Sequence replacements in a nanobody directed at a Peptostreptococcaceae helix-turn-helix protein

A loop proline, surrounded by aromatic rings from the starting nanobody, was the most distinctive residue of the site. It belonged to the target, a DNA-binding helix-turn-helix protein from Peptostreptococcaceae, of which the sequence used may represent one domain.

Target sequence: MLGERIRNFRKNKSITLQQLSDETGLSIGYISQIERNLVDPSLSSLRKISKSLDIPTYLLMETEKYSDDLTTKSGDVIMMKQPNSTVEYHLLTPMPNETFIPKSLAIKFFLDPKSCDGDFPVIHESEEIVMLEKGEVIIHLPDEDIKLSVGDTTIIKSNIPHIIENLTDDIAIGLSIFTPAIWKFPFSK

Starting nanobody sequence: QVQLQESGGGLVQAGGSLRLSCAVSGSISSMFYVGWYRQAPGKQREFVASIFRSGSTRYRDSVKGRFTISRDNAKNTVYLQMNSLKPEDTAVYYCNAFDASGRYTDDGPQYWGQGTQVTVSS

Here is the predicted structure of the unmutated complex.
């Protein structure tokens, strides 16, 4: 089951055993044995494989869950909020599966008044488009702060640390689009 | 390799003042963010104040108007001036910095100091 999931994700991304071996540092033989369920991989090996496949490690370990729906209906949006968090996210693009892995992730964020979208700045390889639908935010970047008002859009370049702040007394609502998609939830450090 | 060293903690009576210092090895101007966090016994670590590379500052609501964060780039040091201290400010105070370059190391882009104890007696 685990090995079959790894093989299916790899093949659906058109990645050869040689390419996966080159990126992970694991031998072709070892990866082949893992995919055939002949050996139980270490957690370290699983993390290397999932990083190379650009998927969260938990998707390799999760029991089979499948959806072909490309449309996310407003009533079926996956909502994510960490305990004591001042930000809530609605997932707008499909979760990856063995047959389709979206190249982009779109989320809607709901940022409480007088708060930030996290306790610490974040950094990620993905470029992030931010479009504001309600309220205002300040995006803190290394060399500048950017104020977004309703209807404004900006892009945060790859690997630029940032944090989004709502200084107002009203909720801020916006969209973030990540390319490539980020599948580590909440967005990891 | 970035290292952070806090100093300036101690025991003070309510209403008193302390100034914490965070000395940053290397160049402080390479940090996107330098901030202060605190942790009281049995509680989660919480944000106190931060200063961004841009010069913008941010404060936890409960300290706004009482605490001031500042930096001296020539000395590679960030300060937290704490005035009108209250017993609820008692905690270990940690300096935190976040690298502007986005470079991952084994220590990551985020660095922590060892902490300095602040005790405010009633």
């Amino acid at each position: 089951m685990l090995g079959e999931r790894i093989r299916n994700f790899r093949k659906n991304k058109s990645i050869t055993l040689q390419q996966l071996s080159d990126e992970t540092g694991l031998s072709i033989g070892y990866i082949s044995q893992i995919e055939r369920n002949l050996v139980d991989p270490s957690l370290s090996s699983l993390r290397k494989i999932s990083k190379s496949l650009d998927i969260p490690t938990y998707l390799l370990m999760e029991t089979e869950k499948y959806s072909d729906d490309l449309t996310t209906k407003s009533g079926d949006v996956i909502m994510m909020k960490q305990p004591n968090s001042t930000v809530e996210y609605h997932l707008l693009t499909p979760m990856p599966n063995e047959t389709f892995i979206p190249k982009s992730l779109a989320i809607k964020f709901f940022l409480d008044p007088k708060s930030c979208d996290g306790d610490f700045p974040v950094i990620h390889e993905s470029e992030e488009i931010v479009m504001l639908e309600k309220g205002e935010v300040i995006i803190h970047l290394p060399d500048e702060d950017i104020k977004l008002s309703v209807g404004d859009t900006t892009i945060i370049k790859s690997n630029i640390p940032h944090i989004i702040e709502n200084l107002t007394d009203d909720i801020a609502i916006g969209l973030s689009i990540f390319t490539p998609a980020i599948w580590k939830f909440p967005f990891s450090k | 390799q970035v290292q952070l060293q806090e100093s300036g903690g101690g025991l003070v009576q309510a209403g008193g003042s302390l100034r914490l210092s965070c000395a940053v090895s290397g160049s402080i101007s390479s940090m996107f963010y330098v901030g202060w966090y605190r942790q009281a016994p049995g509680k989660q670590r919480e944000f106190v104040a931060s200063i961004f590379r841009s010069g913008s500052t941010r404060y936890r609501d409960s300290v706004k108007g009482r605490f001031t964060i500042s930096r001296d780039n020539a000395k590679n040091t960030v300060y937290l001036q704490m005035n009108s201290l209250k017993p609820e400010d008692t905690a270990v105070y940690y300096c935190n910095a976040f690298d502007a370059s986005g470079r991952y190391t084994d220590d990551g882009p985020q660095y922590w100091g060892q902490g300095t104890q602040v005790t405010v007696s009633s």

Residues were numbered sequentially along each chain, without an antibody numbering scheme. All structures were computed, and the effect of each replacement was inferred from the predicted interface rather than measured.

In the starting complex, binder F32, Y33 and F98 lay against that proline, target P121, while binder Y37 and Q110 met the adjacent target F120. From the binder's CDR2, F52 rested on target H140 and I163, and R53 and R58 formed salt bridges with target D143 and E165, respectively. Each candidate was built from and compared with the best design at that point, termed the parent sequence.

Replacing F with V at position 98, in CDR3, likely favored complex formation. The phenylalanine had lain against target P121, I123 and P161, and the valine kept both prolines while giving up I123. The lost contact did not itself explain the gain, although a compact hydrophobic side chain may have fitted more easily against the rigid proline rings. This candidate became the parent sequence.

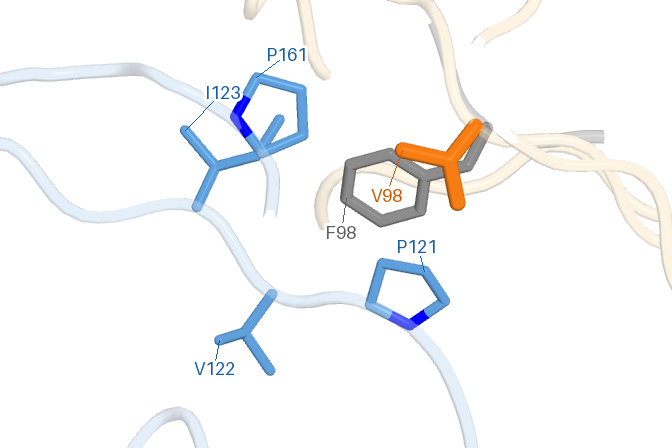
F to V at binder position 98, with the old side chain in gray, the new one in orange, and target P121, V122, I123 and P161 in blue. Only one of the repeated predictions is pictured each time, with dashes for its possible hydrogen bonds; only those that persist from model to model count as bonds in the text.

R to N at position 58, in CDR2, was a probable impairment, and a large one. The arginine had packed against target C116 and E165 and paired its charge with E165, whereas the asparagine candidate could not be placed on the target with confidence. Asparagine is shorter and neutral, so it presumably lacked the reach and charge for that pairing. R58 was retained.

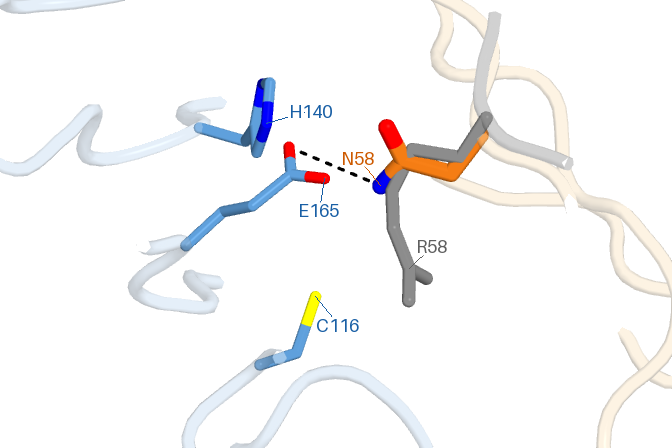
R to N at binder position 58, with target C116, H140 and E165.

For R to P at position 53, also in CDR2, predicted binding to the target was much lower. The parent's arginine formed a salt bridge with target D143, and no reliable complex emerged with proline. Proline removes the positive charge and also restricts the backbone, either of which could have been responsible. The replacement was discarded.

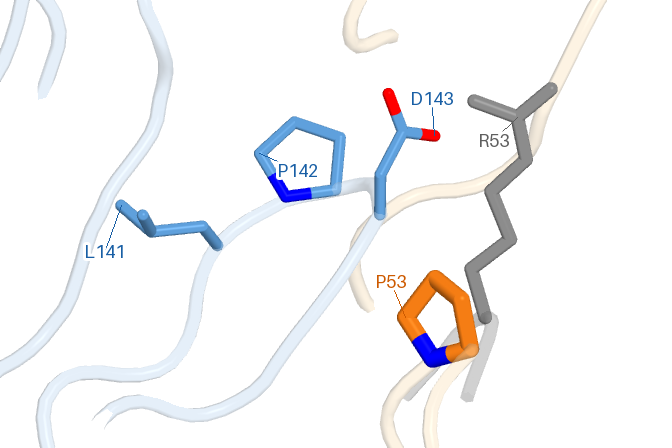
R to P at binder position 53, with target L141, P142 and D143.

With A to F at position 100, in CDR3, the binder was predicted to grip the target far worse. The alanine methyl group had sat against target P142, but with phenylalanine the binding arrangement became uncertain. A plausible reading was that the space beside this proline could not accommodate an aromatic ring. The parent sequence kept A100.

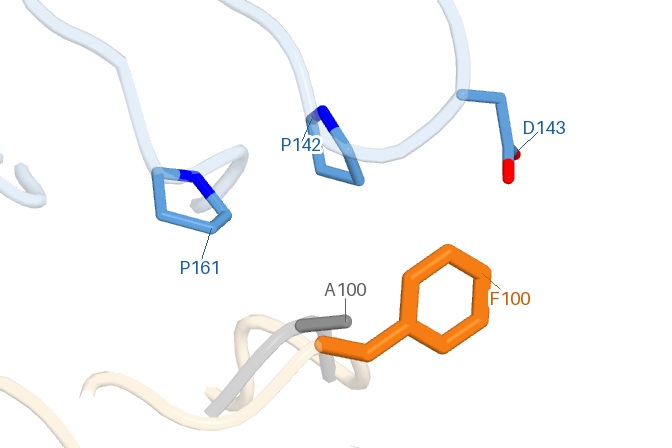
A to F at binder position 100, with target P142, D143 and P161.

What R to F at position 53 did, in essence, was sharply reduce predicted binding. Phenylalanine could not reproduce the arginine's salt bridge to target D143, and the candidate had no well-defined position on the target. Because phenylalanine lacks proline's backbone restriction, the two results together pointed to loss of the charged side chain as the shared cause. R53 stayed in place.

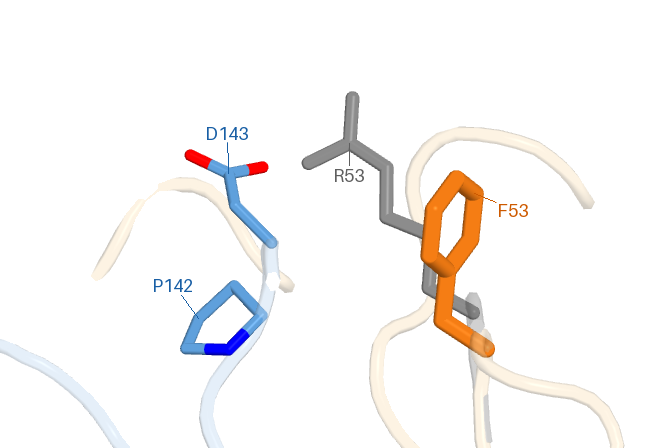
R to F at binder position 53, with target P142 and D143.

V to Y at position 98 likely disfavored complex formation, and strongly so. Valine's packing against target P121 and P161 gave way to a complex too uncertain to interpret. The result agreed with the earlier preference for valine over phenylalanine, and tyrosine's hydroxyl may have added both length and an unsatisfied polar group at a nonpolar patch. V98 was carried forward.

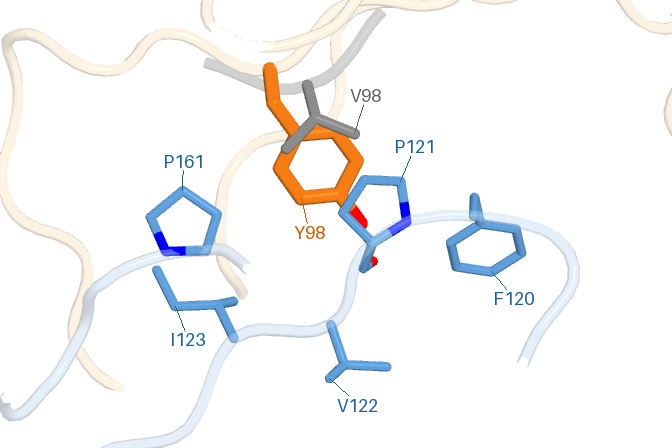
V to Y at binder position 98, with target F120, P121, V122, I123 and P161.

N to G at position 96, at the base of CDR3, amounted to a probable severe impairment. The asparagine had only grazed target F120, yet the glycine candidate yielded no dependable binding geometry. So faint a contact did not account for the loss; glycine may instead have loosened the support for the loop. The parent sequence was unchanged.

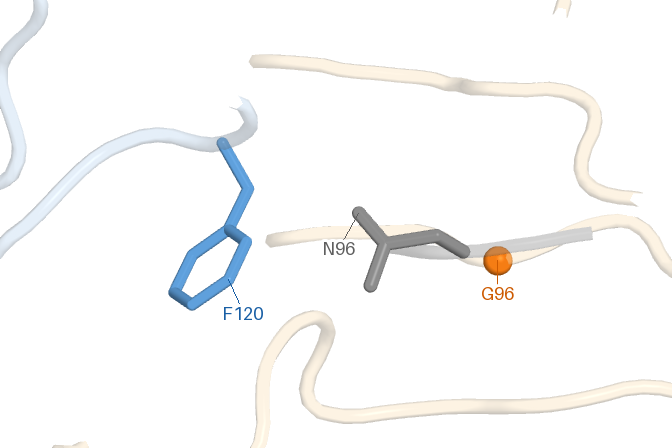
N to G at binder position 96, with target F120.

For Q to K at position 110, in CDR3, computed binding to the target was roughly steady. Glutamine had rested on target F120, whereas lysine found no lasting partner. Elsewhere, binder Y33 and Y104 gained hydrogen bonds to the backbone of target D119 and P121, respectively, and binder Y37 settled against D119. Binder F32 lost its contact with target H162, and binder R58 lost its packing and salt bridge with target E165. These shifts may have offset one another, and the replacement was not adopted.

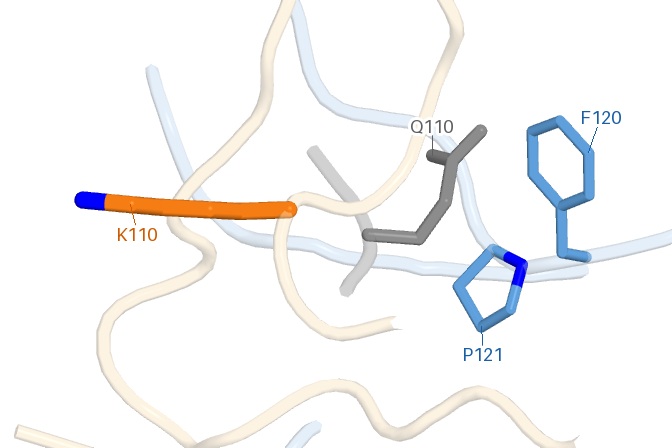
Q to K at binder position 110, with target F120 and P121.

With I to L at position 28, in CDR1, and P to Y at position 109, in CDR3, the binder was expected to grip the target better. Neither residue at position 28 made a persistent target contact. At position 109, proline had packed only on target I123, while tyrosine lay along target P121, V122 and I123 and hydrogen-bonded to the P121 backbone. A broad ring with a hydroxyl suits a loop offering both nonpolar surface and backbone polar groups, but the paired test could not assign the gain to either replacement. Both entered the parent sequence.

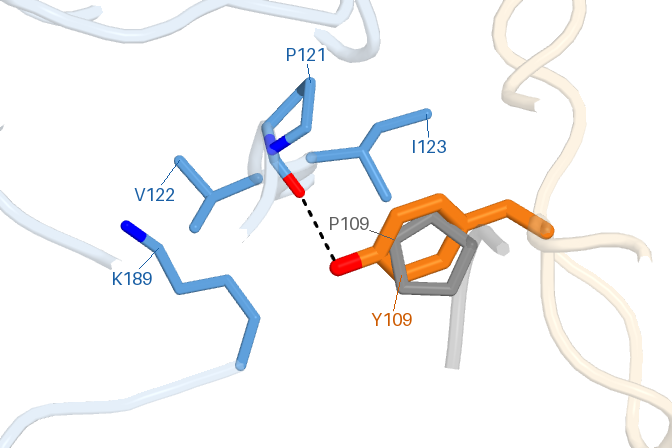
P to Y at binder position 109, with target P121, V122, I123 and K189.

The effect of G to A at position 102, in CDR3, was to boost predicted binding. Alanine, like glycine, only brushed target I123, N159 and P161. The new contacts arose in its neighbors, with binder R103 meeting target N159 and binder Y104 meeting target H124 and E125. Alanine allows fewer backbone conformations than glycine and may have held the loop in a shape that presented those side chains. This candidate became the parent sequence.

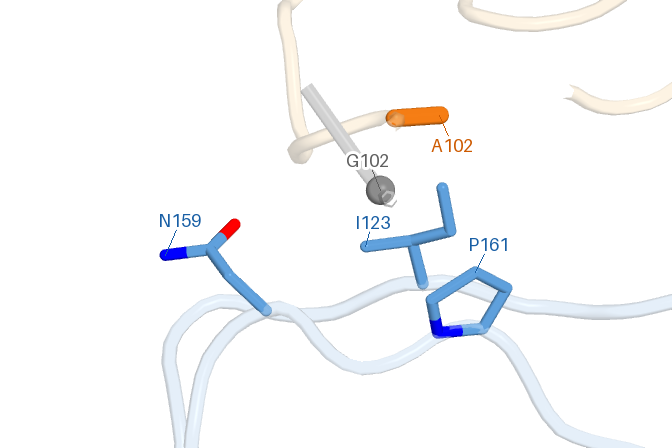
G to A at binder position 102, with target I123, N159 and P161.

S to R at position 54, in CDR2, likely left complex formation about unaffected. Serine had made marginal contact with target D145. Arginine formed a salt bridge with that residue, lay against target D143 and E144, and hydrogen-bonded to the D143 backbone. Its charge suited this acidic stretch, so the contacts did not explain the lack of gain, though the cost of desolvating and ordering a long side chain may have contributed. S54 was retained.

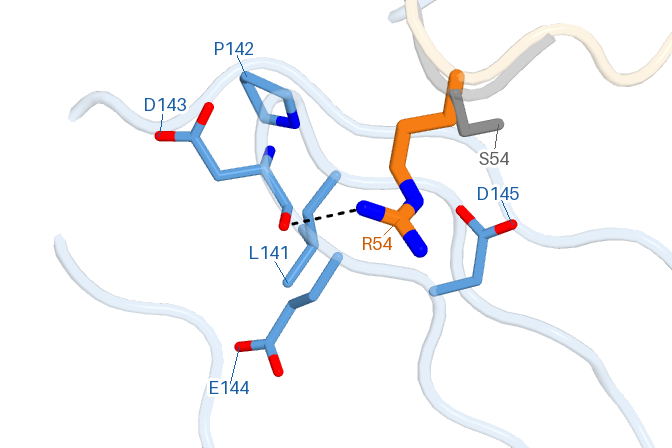
S to R at binder position 54, with target L141, P142, D143, E144 and D145.

V to H at position 98 together with Y to N at position 109 was a probable major impairment. Histidine kept valine's contact with target P121 but not with P161. Asparagine had no stable target contact, forfeiting the tyrosine's hydrogen bond to the P121 backbone and its packing on target V122 and I123. Binder Y104 took the place of binder R103 against target N159, and binder Q110 came away from target F120. Both replacements put more polar side chains by a largely nonpolar surface, but their shares of the loss could not be separated. Neither was kept.

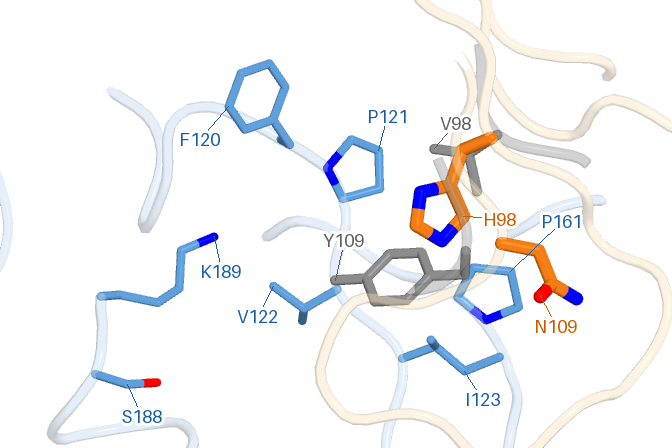
V to H at binder position 98 and Y to N at position 109, with target residues including F120, P121, V122, I123 and P161.

For A to G at position 102 combined with Q to N at position 110, modelled binding to the target was lower. Glycine still skimmed target I123, N159 and P161, and the shorter asparagine only just reached target F120. Binder Y33 and Y109 gained packing on F120, and Y109 also on target P121, but binder R103 lost target N159 and binder Y104 lost target H124 and E125. Those lost contacts were the ones that had appeared with alanine alone, which supported a loop-shaping role for A102 without excluding a cost from N110. The parent sequence stood.

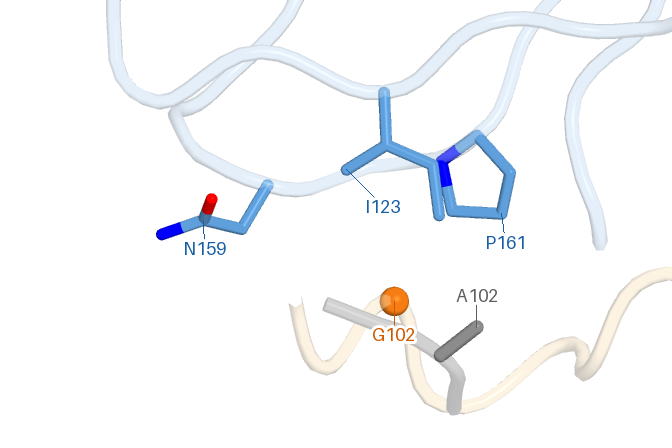
A to G at binder position 102, with target I123, N159 and P161.

With Q to S at position 110, the binder was predicted to grip the target about as well as before. Serine gave up the glutamine's packing on target F120 and made no consistent contact in its place. Together with the lysine result, this suggested that the glutamine's contact contributed little. Q110 remained in the parent sequence.

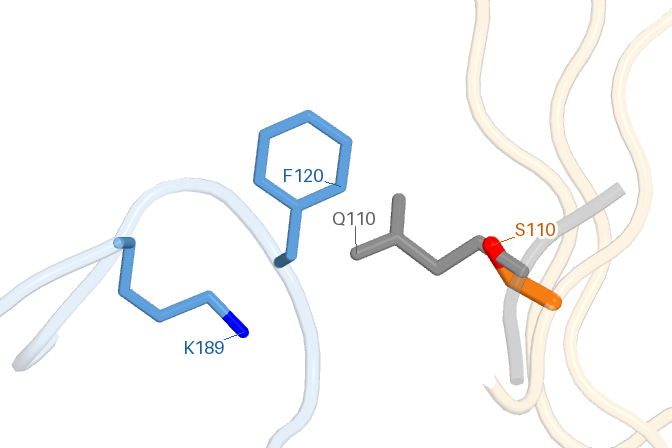
Q to S at binder position 110, with target F120 and K189.

What F to L at position 52, in CDR2, did was raise computed binding. Phenylalanine had covered target H140 and I163, and leucine kept only H140. Binder Y33 now packed against target I163, D119 and F120, while binder V98 lost contact with target P161. The smaller hydrophobic side chain may have given Y33 room to settle more fully onto the target. The replacement was carried forward.

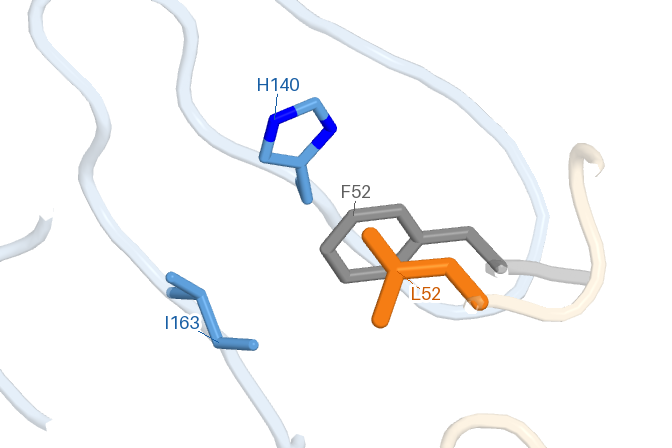
F to L at binder position 52, with target H140 and I163.

D to P at position 99, in CDR3, likely made little difference to complex formation. Aspartate and proline each made only glancing contact with target P161. The position apparently did not need a negative charge and tolerated a restricted backbone. D99 was retained.

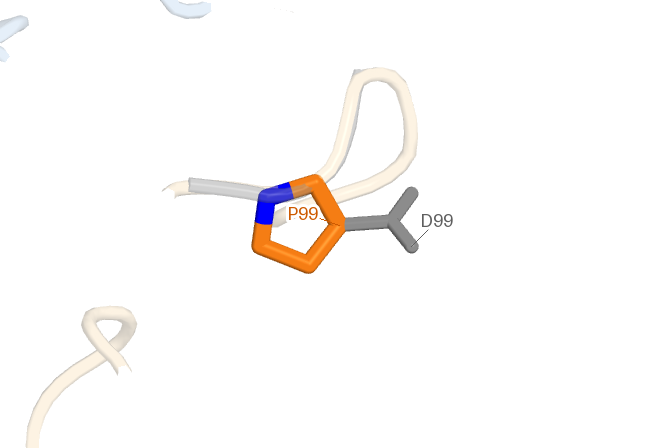
D to P at binder position 99, with no target residue near enough to be drawn.

S to R at position 54, now in the parent sequence carrying L52, was a probable wash. Serine had no regular target partner here, while arginine again packed on target D143 and E144, hydrogen-bonded to the D143 backbone and formed a salt bridge with target D145. However, binder R53 and Y109 lost their hydrogen bonds to the backbone of target P142 and I123, respectively, which may have cancelled any benefit. The replacement was not adopted.

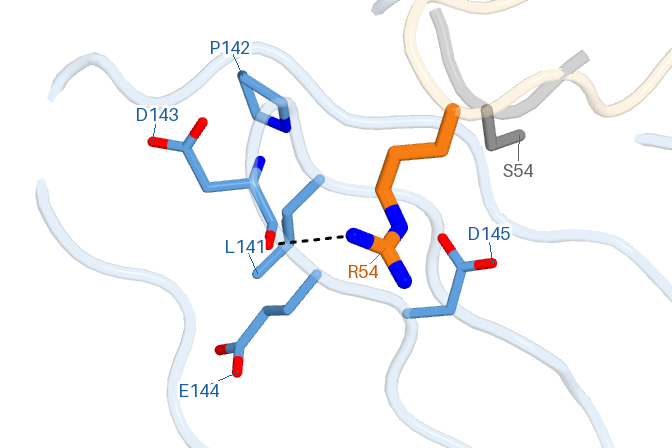
S to R at binder position 54, shown beside target L141, P142, D143, E144 and D145.

The best design overall carried I to L at position 28, F to L at 52, F to V at 98, G to A at 102 and P to Y at 109. It was predicted to bind far better than the starting nanobody, and its interface was modelled with confidence.

Final nanobody sequence: QVQLQESGGGLVQAGGSLRLSCAVSGSLSSMFYVGWYRQAPGKQREFVASILRSGSTRYRDSVKGRFTISRDNAKNTVYLQMNSLKPEDTAVYYCNAVDASARYTDDGYQYWGQGTQVTVSS

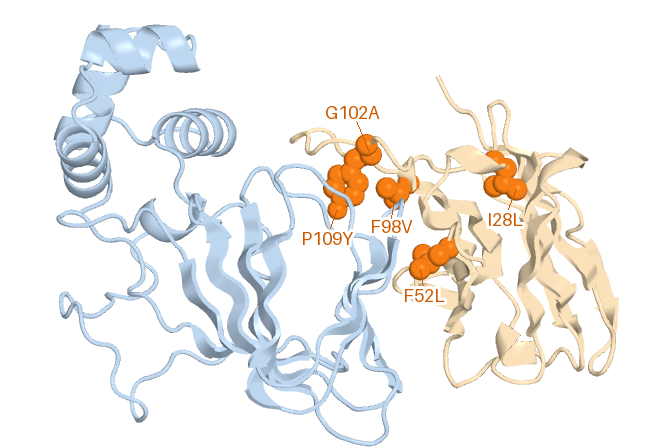
The whole final complex, with the target in pale blue, the binder in pale orange and the side chains that differ from the start as orange spheres.

Overall, the predictions favored a binder that covered the target loop from D119 to E125 with aromatic side chains and hydrogen-bonded to its backbone. Binder F32 and Y33 lay against target P121, binder Y33, Y37 and F47 gathered at target D119, and binder Y104 and Y109 covered target I123, although Y109 was never tested alone. Arginine was favored at binder positions 53 and 58, facing acidic residues. In the final complex, R53 paired with target D143, and R58 with target D119 in place of its initial partner, E165.

Between these residues, the predictions preferred modest nonpolar side chains on the binder: leucine at 52, valine at 98, and alanine at 100 and 102. They argued against aromatic rings at 98 or 100, glycine at 96 or 102, removal of either arginine, and the polar combination of H98 with N109. The single replacements tried at positions 54, 99 and 110 made little predicted difference, even where they added contacts.